Fitting a helical minibinder to a Jatrophihabitans response regulator

How can a pair of helices hold a surface where nonpolar side chains lie among charges and exposed backbone? Covering nonpolar groups is generally favorable, but every polar group removed from water needs a new partner. This was the problem posed by a site on a response regulator transcription factor from Jatrophihabitans sp.

Target sequence: MTNEPMPEKRLPVALIAEDDRDIRELVKAKLSAAGYQVIAYSNGPEALAATHQHRPDVALLDVMMPGISGIEILTRLQKDPGTRTIPVILLTAKSQEFDINSGFAVGAADYIVKPFSPRDLVSRVNAVLGWTPA

Starting binder, 72 residues: SAEHIRKVIDLYQRIIALFKRQLARVKRAYANSGGASERYRRELRDEIEHIERFLRKYAEELRELQEELARL

Computed backbone of the complex, before any changes:
Amino acid sequence: MTNEPMPEKRLPVALIAEDDRDIRELVKAKLSAAGYQVIAYSNGPEALAATHQHRPDVALLDVMMPGISGIEILTRLQKDPGTRTIPVILLTAKSQEFDINSGFAVGAADYIVKPFSPRDLVSRVNAVLGWTPA
Amino acid sequence: SAEHIRKVIDLYQRIIALFKRQLARVKRAYANSGGASERYRRELRDEIEHIERFLRKYAEELRELQEELARL
């Protein structure tokens, strides 16, 4: 019988890109409490670069960000073999839901309208990954 | 920890204030929409209902956090 210690389970990494500081910090706090390692950015160019560099397990991207939109980031990630398997959840305003063409969001794992319940957000992220934090 | 809970309470209060301001803007737009299409007016009503629903959820969660802090 082996006496090896079990390998430490790696925490899933969630990237959040959200322009509003208070929403960004709340999402970070809730996902961290749910067992995620969270990396957070306030603009599109940094989020895109970080997604390539860190290869998170899931990316939550606000649609409207300075620089590059969350939809444009989604499109770019899907064209790169190194990142196209990363599931993306888009965060959008209610007033934009009607104007968002479903073709613009093709390939997103989910989209969530703001304001959203922090508990619902965590549940949706868990569901996208099929993961139950310890 | 009490400090973590206080930080989260502050975030909830700021987010509640943010969406209360958004709600006031949408309610004013709806009040002024008499000449607009029925579709546009329906979208404004839907947004009002969405924000009001989530403000109630946020207020409930905030009260729970405040009660948790008081027990520490």

The binder's first helix lay against the target's helical residues Asp22, Ile23 and Leu26. Its second followed the target loop from Lys114 to Ser117 and reached target Arg119 and Asp120 in the helix beyond. Below, target residues are labelled as such, and all others belong to the binder. Every structure and outcome here was predicted by computation, and none was measured.

1. Tyr12Asp was predicted to be very harmful. The tyrosine, on the first helix, had rested against target Leu26 and Lys30. With aspartate the binder could not be placed reliably, so there were no new contacts to interpret. A short, charged side chain was probably a poor neighbor for leucine. The starting design remained the running best.

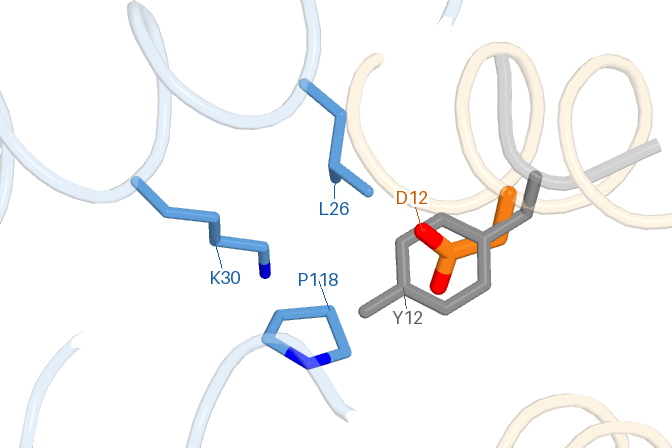
Tyr12Asp beside target Leu26, Lys30 and Pro118, with the old side chain in gray, the new one in orange and target residues in blue. Each close-up shows one of several predicted models, with close polar atoms joined by dashes; the text goes by what most predictions agree on, which may be fewer bonds.

2. Ile15Val made predicted binding much stronger. Both side chains reached from the first helix to target Asp22, Ile23 and Leu26, so the contacts alone did not explain the gain. Valine keeps isoleucine's branching with one carbon fewer, and it may have let the helix settle more comfortably. This variant became the running best.

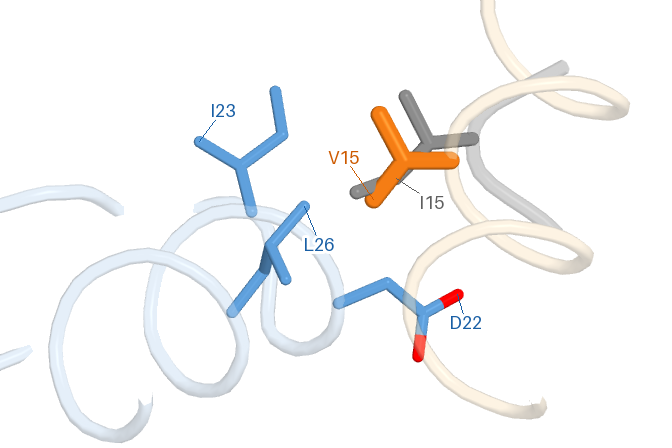
Ile15Val with target Asp22, Ile23 and Leu26.

3. Glu61Val was predicted to destabilize the complex greatly. On the second helix, glutamate had hydrogen-bonded to target Ser117 and leaned on target Arg119, whereas valine found no lasting partner. The salt bridge from Lys57 to target Asp120 also disappeared. New contacts elsewhere, including a bridge from Arg14 to target Asp22, apparently could not make up for losing a long polar side chain. Glu61 stayed.

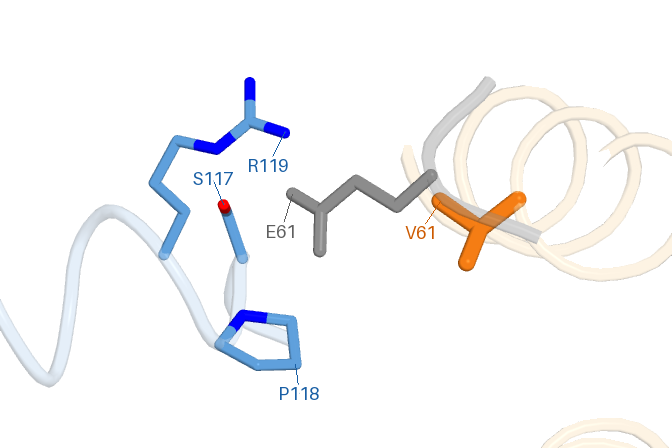
Glu61Val near target Ser117, Pro118 and Arg119.

4. With Lys57Asn, predicted binding was much weaker. Asparagine, shorter and uncharged, gave up lysine's salt bridge to target Asp120 and made no persistent contact in return. Nearby on the second helix, Phe54 parted from target Ser117 and Tyr58 from target Phe116, suggesting that this whole stretch had loosened from the loop. Lysine was retained.

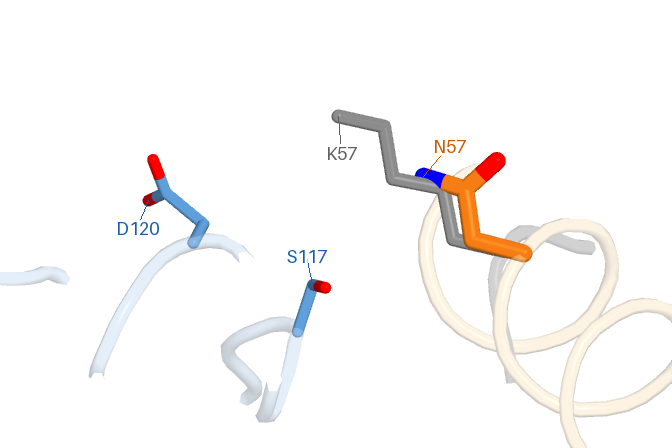
Lys57Asn with target Ser117 and Asp120.

5. Tyr12Ile was predicted to be harmful. In the running best, tyrosine spanned target Leu26 and Pro118, but isoleucine reached only the leucine. Glu61 also traded its hydrogen bond to target Ser117 for a salt bridge with target Lys30. Nonpolar character alone seemed insufficient at position 12, and the edit was dropped.

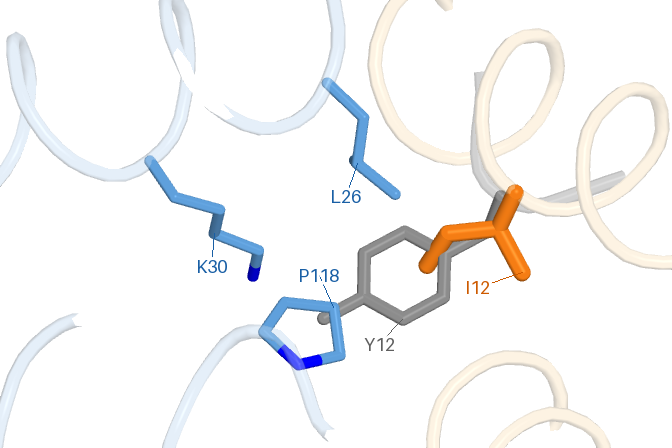
Tyr12Ile beside target Leu26, Lys30 and Pro118.

6. Tyr58Gln left predicted binding about the same. Tyrosine had lain against target Phe116 and Pro118 and hydrogen-bonded to the former's backbone, while glutamine only grazed target Ser117 and Pro118. The contacts did not explain why this cost so little, a reminder that a well-connected residue can still be replaceable. The running best kept Tyr58.

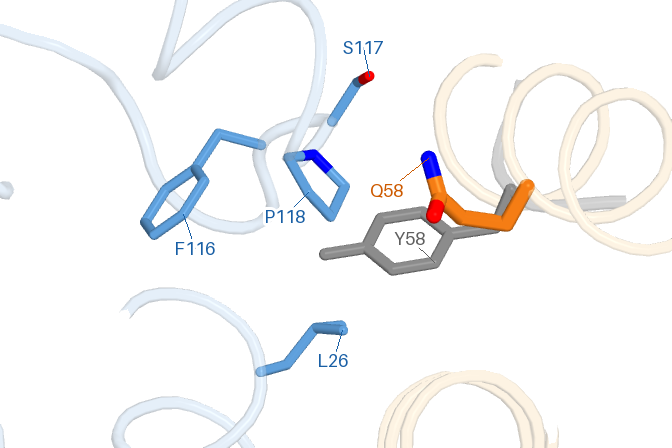
Tyr58Gln among target Leu26, Phe116, Ser117 and Pro118.

7. Phe54Leu weakened predicted binding. From the second helix, leucine met the same target residues as the ring had: Pro115, Phe116 and Ser117. Meanwhile His50 lost touch with target Lys94, and Tyr58 reached target Leu26. A branched aliphatic group may have fitted the loop less well than a flat ring, with no polar bond to offer in exchange. The edit was not kept.

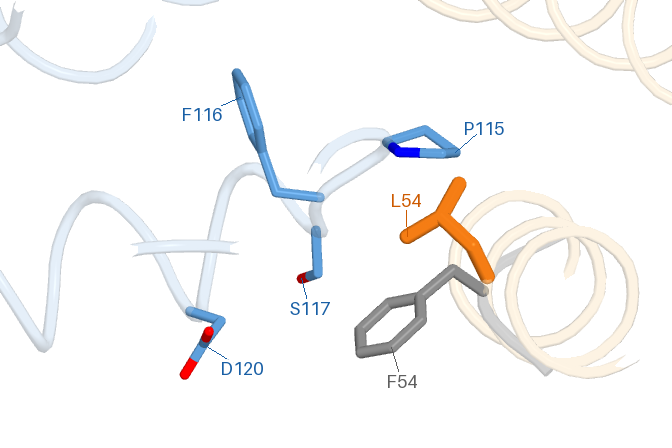
Phe54Leu with target Pro115, Phe116, Ser117 and Asp120.

8. Leu18Ile was predicted to be harmless, though it brought no gain. Leucine on the first helix had sat against target Ile23, and its isomer merely brushed target Asp20, Asp22 and Ile23. Close packing at this position therefore seemed to matter little. The running best was unchanged.

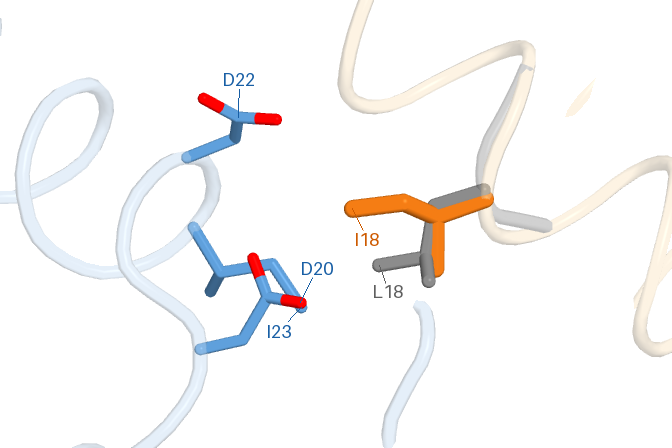
Leu18Ile near target Asp20, Asp22 and Ile23.

9. Phe19Asn was predicted to destabilize the complex. Phenylalanine had linked two parts of the site, touching target Ile23 in the helix and target Pro115 in the loop. Asparagine kept only the proline, and neighboring Leu18 also lost target Ile23. The small amide probably left this nonpolar patch poorly covered, and it was set aside.

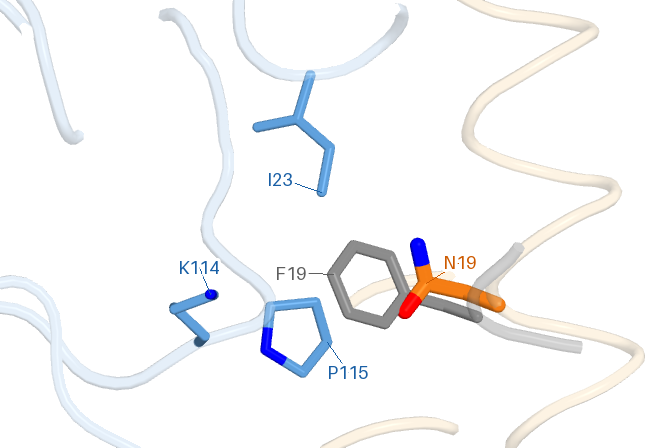
Phe19Asn with target Ile23, Lys114 and Pro115.

10. After Phe54Asp, predicted binding was essentially unchanged. Aspartate still touched target Pro115 and Phe116 and added a hydrogen bond to the backbone of target Ser117, while Glu61 gained one to the backbone of target Arg119. However, the new negative charge sat near target Asp120, and His50 lost contact with target Lys94. Gains and costs plausibly cancelled, and the running best stood.

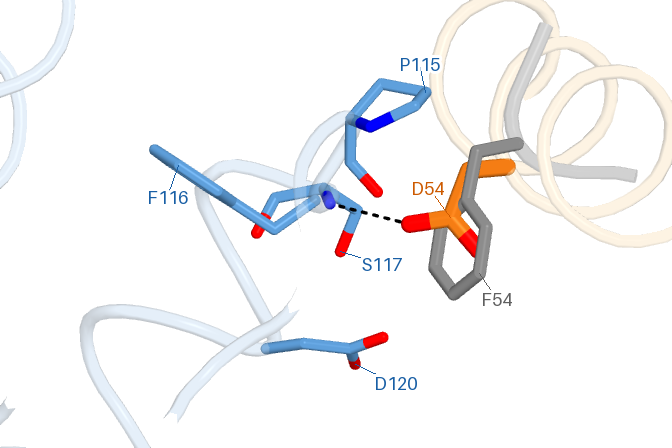
Phe54Asp beside target Pro115, Phe116, Ser117 and Asp120.

11. Ile51Trp was predicted to be severely harmful. Either residue could rest on target Pro115 from the second helix, but with tryptophan present, adjacent His50 lost both its hydrogen bond to that proline's backbone and its contact with target Lys94. The bulky indole probably disturbed its neighbor's fit, outweighing a new salt bridge from Arg14 to target Asp22. Isoleucine stayed.

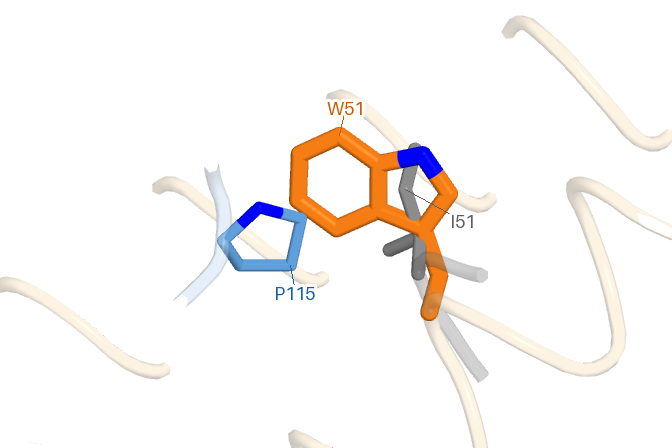
Ile51Trp with target Pro115.

12. Tyr12Leu made little difference to predicted binding. Leucine only skimmed target Leu26 and no longer reached target Pro118. Glu61 switched from target Ser117 to target Lys30, Tyr58 gained target Pro115, and Lys57 lost its salt bridge, so that bridge alone seemed unlikely to account for round 4. The contacts did not show why leucine fared better than isoleucine, although its greater preference for helices may have helped. Tyr12 was kept.

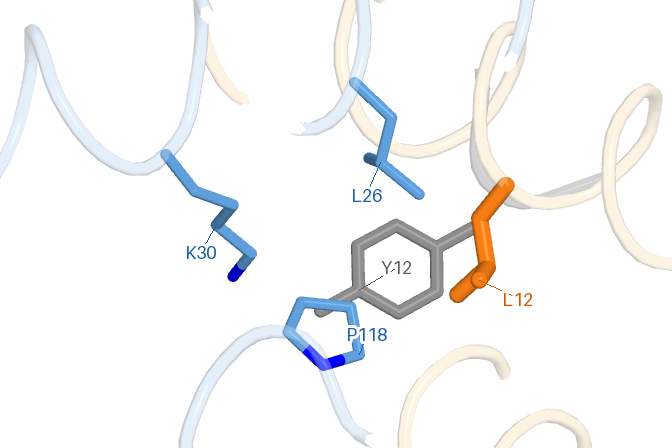
Tyr12Leu near target Leu26, Lys30 and Pro118.

13. Phe19Trp was predicted to be helpful. Tryptophan preserved the contacts with target Ile23 and Pro115 and extended to target Lys114. Its larger ring system likely covered more of the surface between helix and loop, where the hydrocarbon part of a lysine can also serve as a packing partner. Trp19 joined Val15 in the running best.

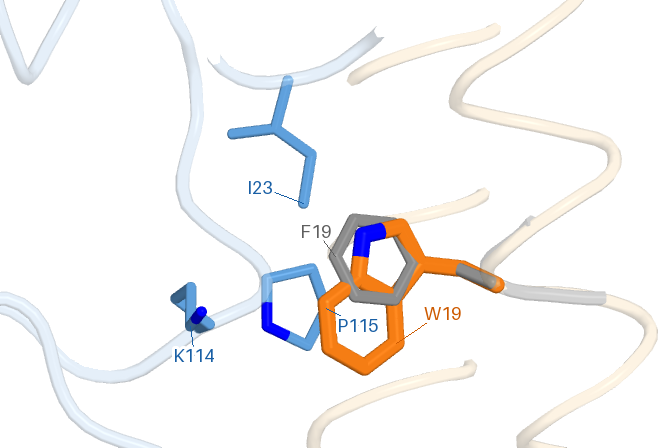
Phe19Trp among target Ile23, Lys114 and Pro115.

14. Trp19Val made predicted binding far weaker. Valine touched target Pro115 but fell short of target Ile23 and Lys114. On the other helix, Phe54 slipped from target Ser117 and Tyr58 from target Phe116. Taken with the asparagine result, this suggested that position 19 needed breadth and reach as well as nonpolar character. Tryptophan remained.

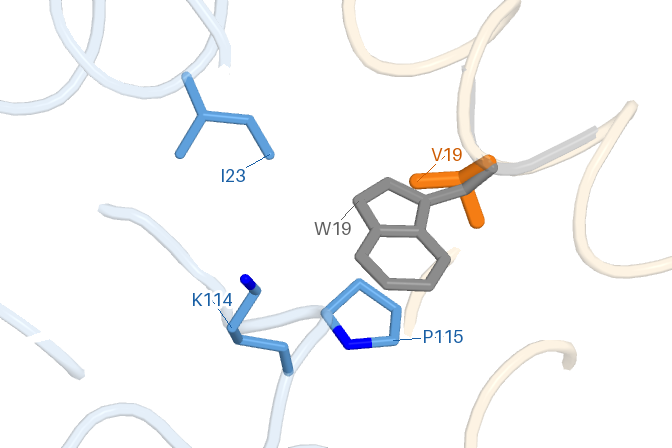
Trp19Val with target Ile23, Lys114 and Pro115.

15. Arg14Phe was predicted to destabilize the complex markedly. Arginine on the first helix had lain against target Asp22, whereas phenylalanine met target Leu26 and the binder shifted position. Leu11 and Tyr12 both lost that leucine, while Val15 reached target Pro118 and Trp19 bonded to the backbone of target Phe116. The ring may have favored a nonpolar partner at the expense of the helix's alignment. The edit was discarded.

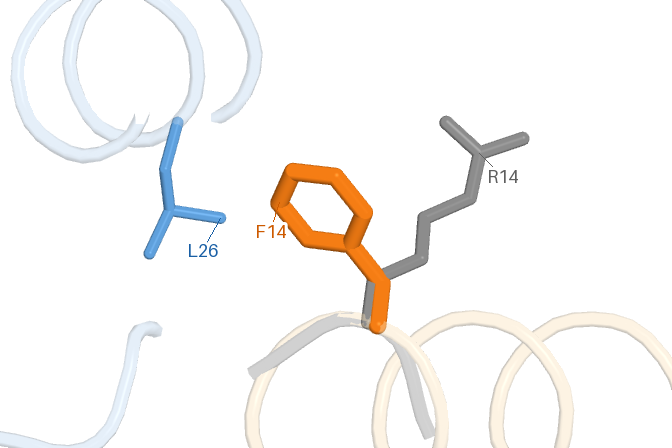
Arg14Phe with target Leu26, the old binder superimposed on the new pose.

16. Ile51Met was predicted to be neutral. Methionine maintained the contact with target Pro115, and Glu61 gained a hydrogen bond to the backbone of target Arg119. Unlike tryptophan, it left the His50 contacts intact, presumably because a slender, flexible chain could adapt to the available space. The running best kept Ile51.

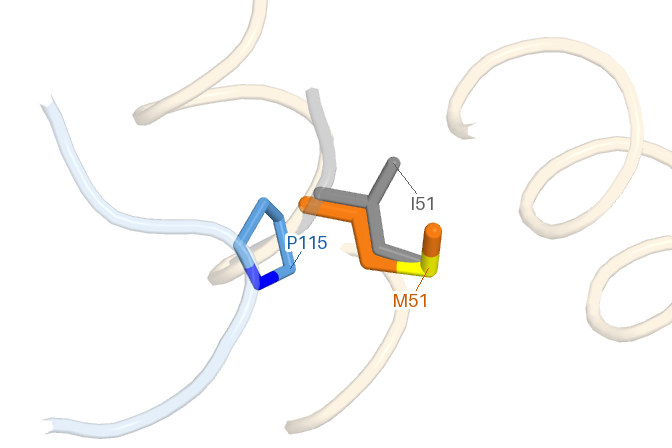
Ile51Met beside target Pro115.

17. Phe54Glu was predicted to stabilize the complex. Like phenylalanine, glutamate lay against target Pro115 and Phe116, but it also hydrogen-bonded to the backbone of target Ser117. His50 and Glu61 gained backbone bonds to target Val113 and Arg119, respectively. The like charge of target Asp120 was close, as it had been for aspartate, yet His50 now kept target Lys94. Glutamate's extra methylene may have eased the fit, although aspartate had been tried before Trp19 was present. The edit was carried forward.

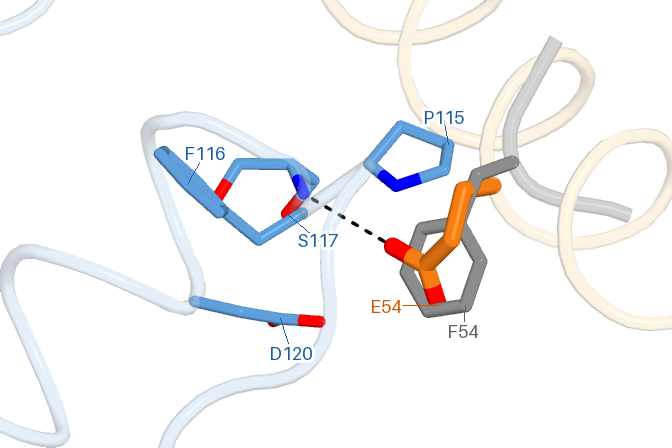
Phe54Glu with target Pro115, Phe116, Ser117 and Asp120.

The best design overall was Ile15Val + Phe19Trp + Phe54Glu, and its predicted binding was much stronger than that of the start, with a confidently modelled interface.

Final sequence: SAEHIRKVIDLYQRVIALWKRQLARVKRAYANSGGASERYRRELRDEIEHIERELRKYAEELRELQEELARL

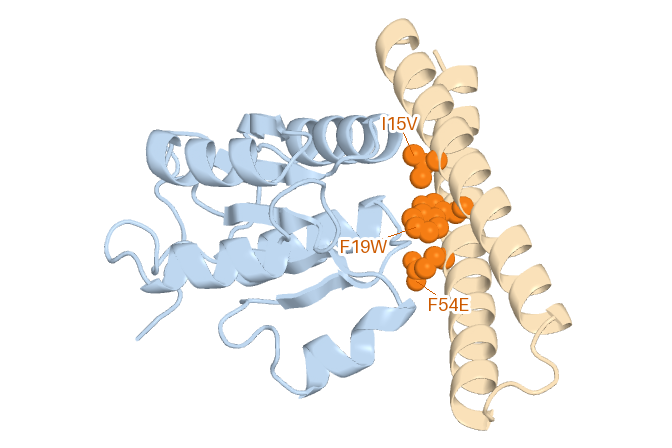
The whole final complex, with the target in pale blue, the binder in pale orange and the changed side chains Val15, Trp19 and Glu54 as orange spheres.

On the first helix, the predictions favored a compact valine at position 15 against target Asp22, Ile23 and Leu26, and a broad aromatic at 19, preferably tryptophan, spanning target Ile23, Lys114 and Pro115. Position 12 accepted tyrosine or leucine beside target Leu26, and arginine suited position 14 beside target Asp22.

On the second helix, they favored packing along the target loop combined with hydrogen bonds to its backbone, as supplied by His50 and Glu54. Isoleucine or methionine fitted position 51, and the long, charged Lys57 and Glu61 suited the target stretch from Ser117 to Asp120. Positions 18 and 58 each tolerated the one alternative tried.

The predictions argued against small residues at 19, aspartate or isoleucine at 12, phenylalanine at 14, tryptophan at 51, leucine at 54, and shorter, uncharged replacements at 57 and 61. Overall, they favored a binder that covered the patch between target Ile23 and Pro115 while giving the neighboring backbone polar partners.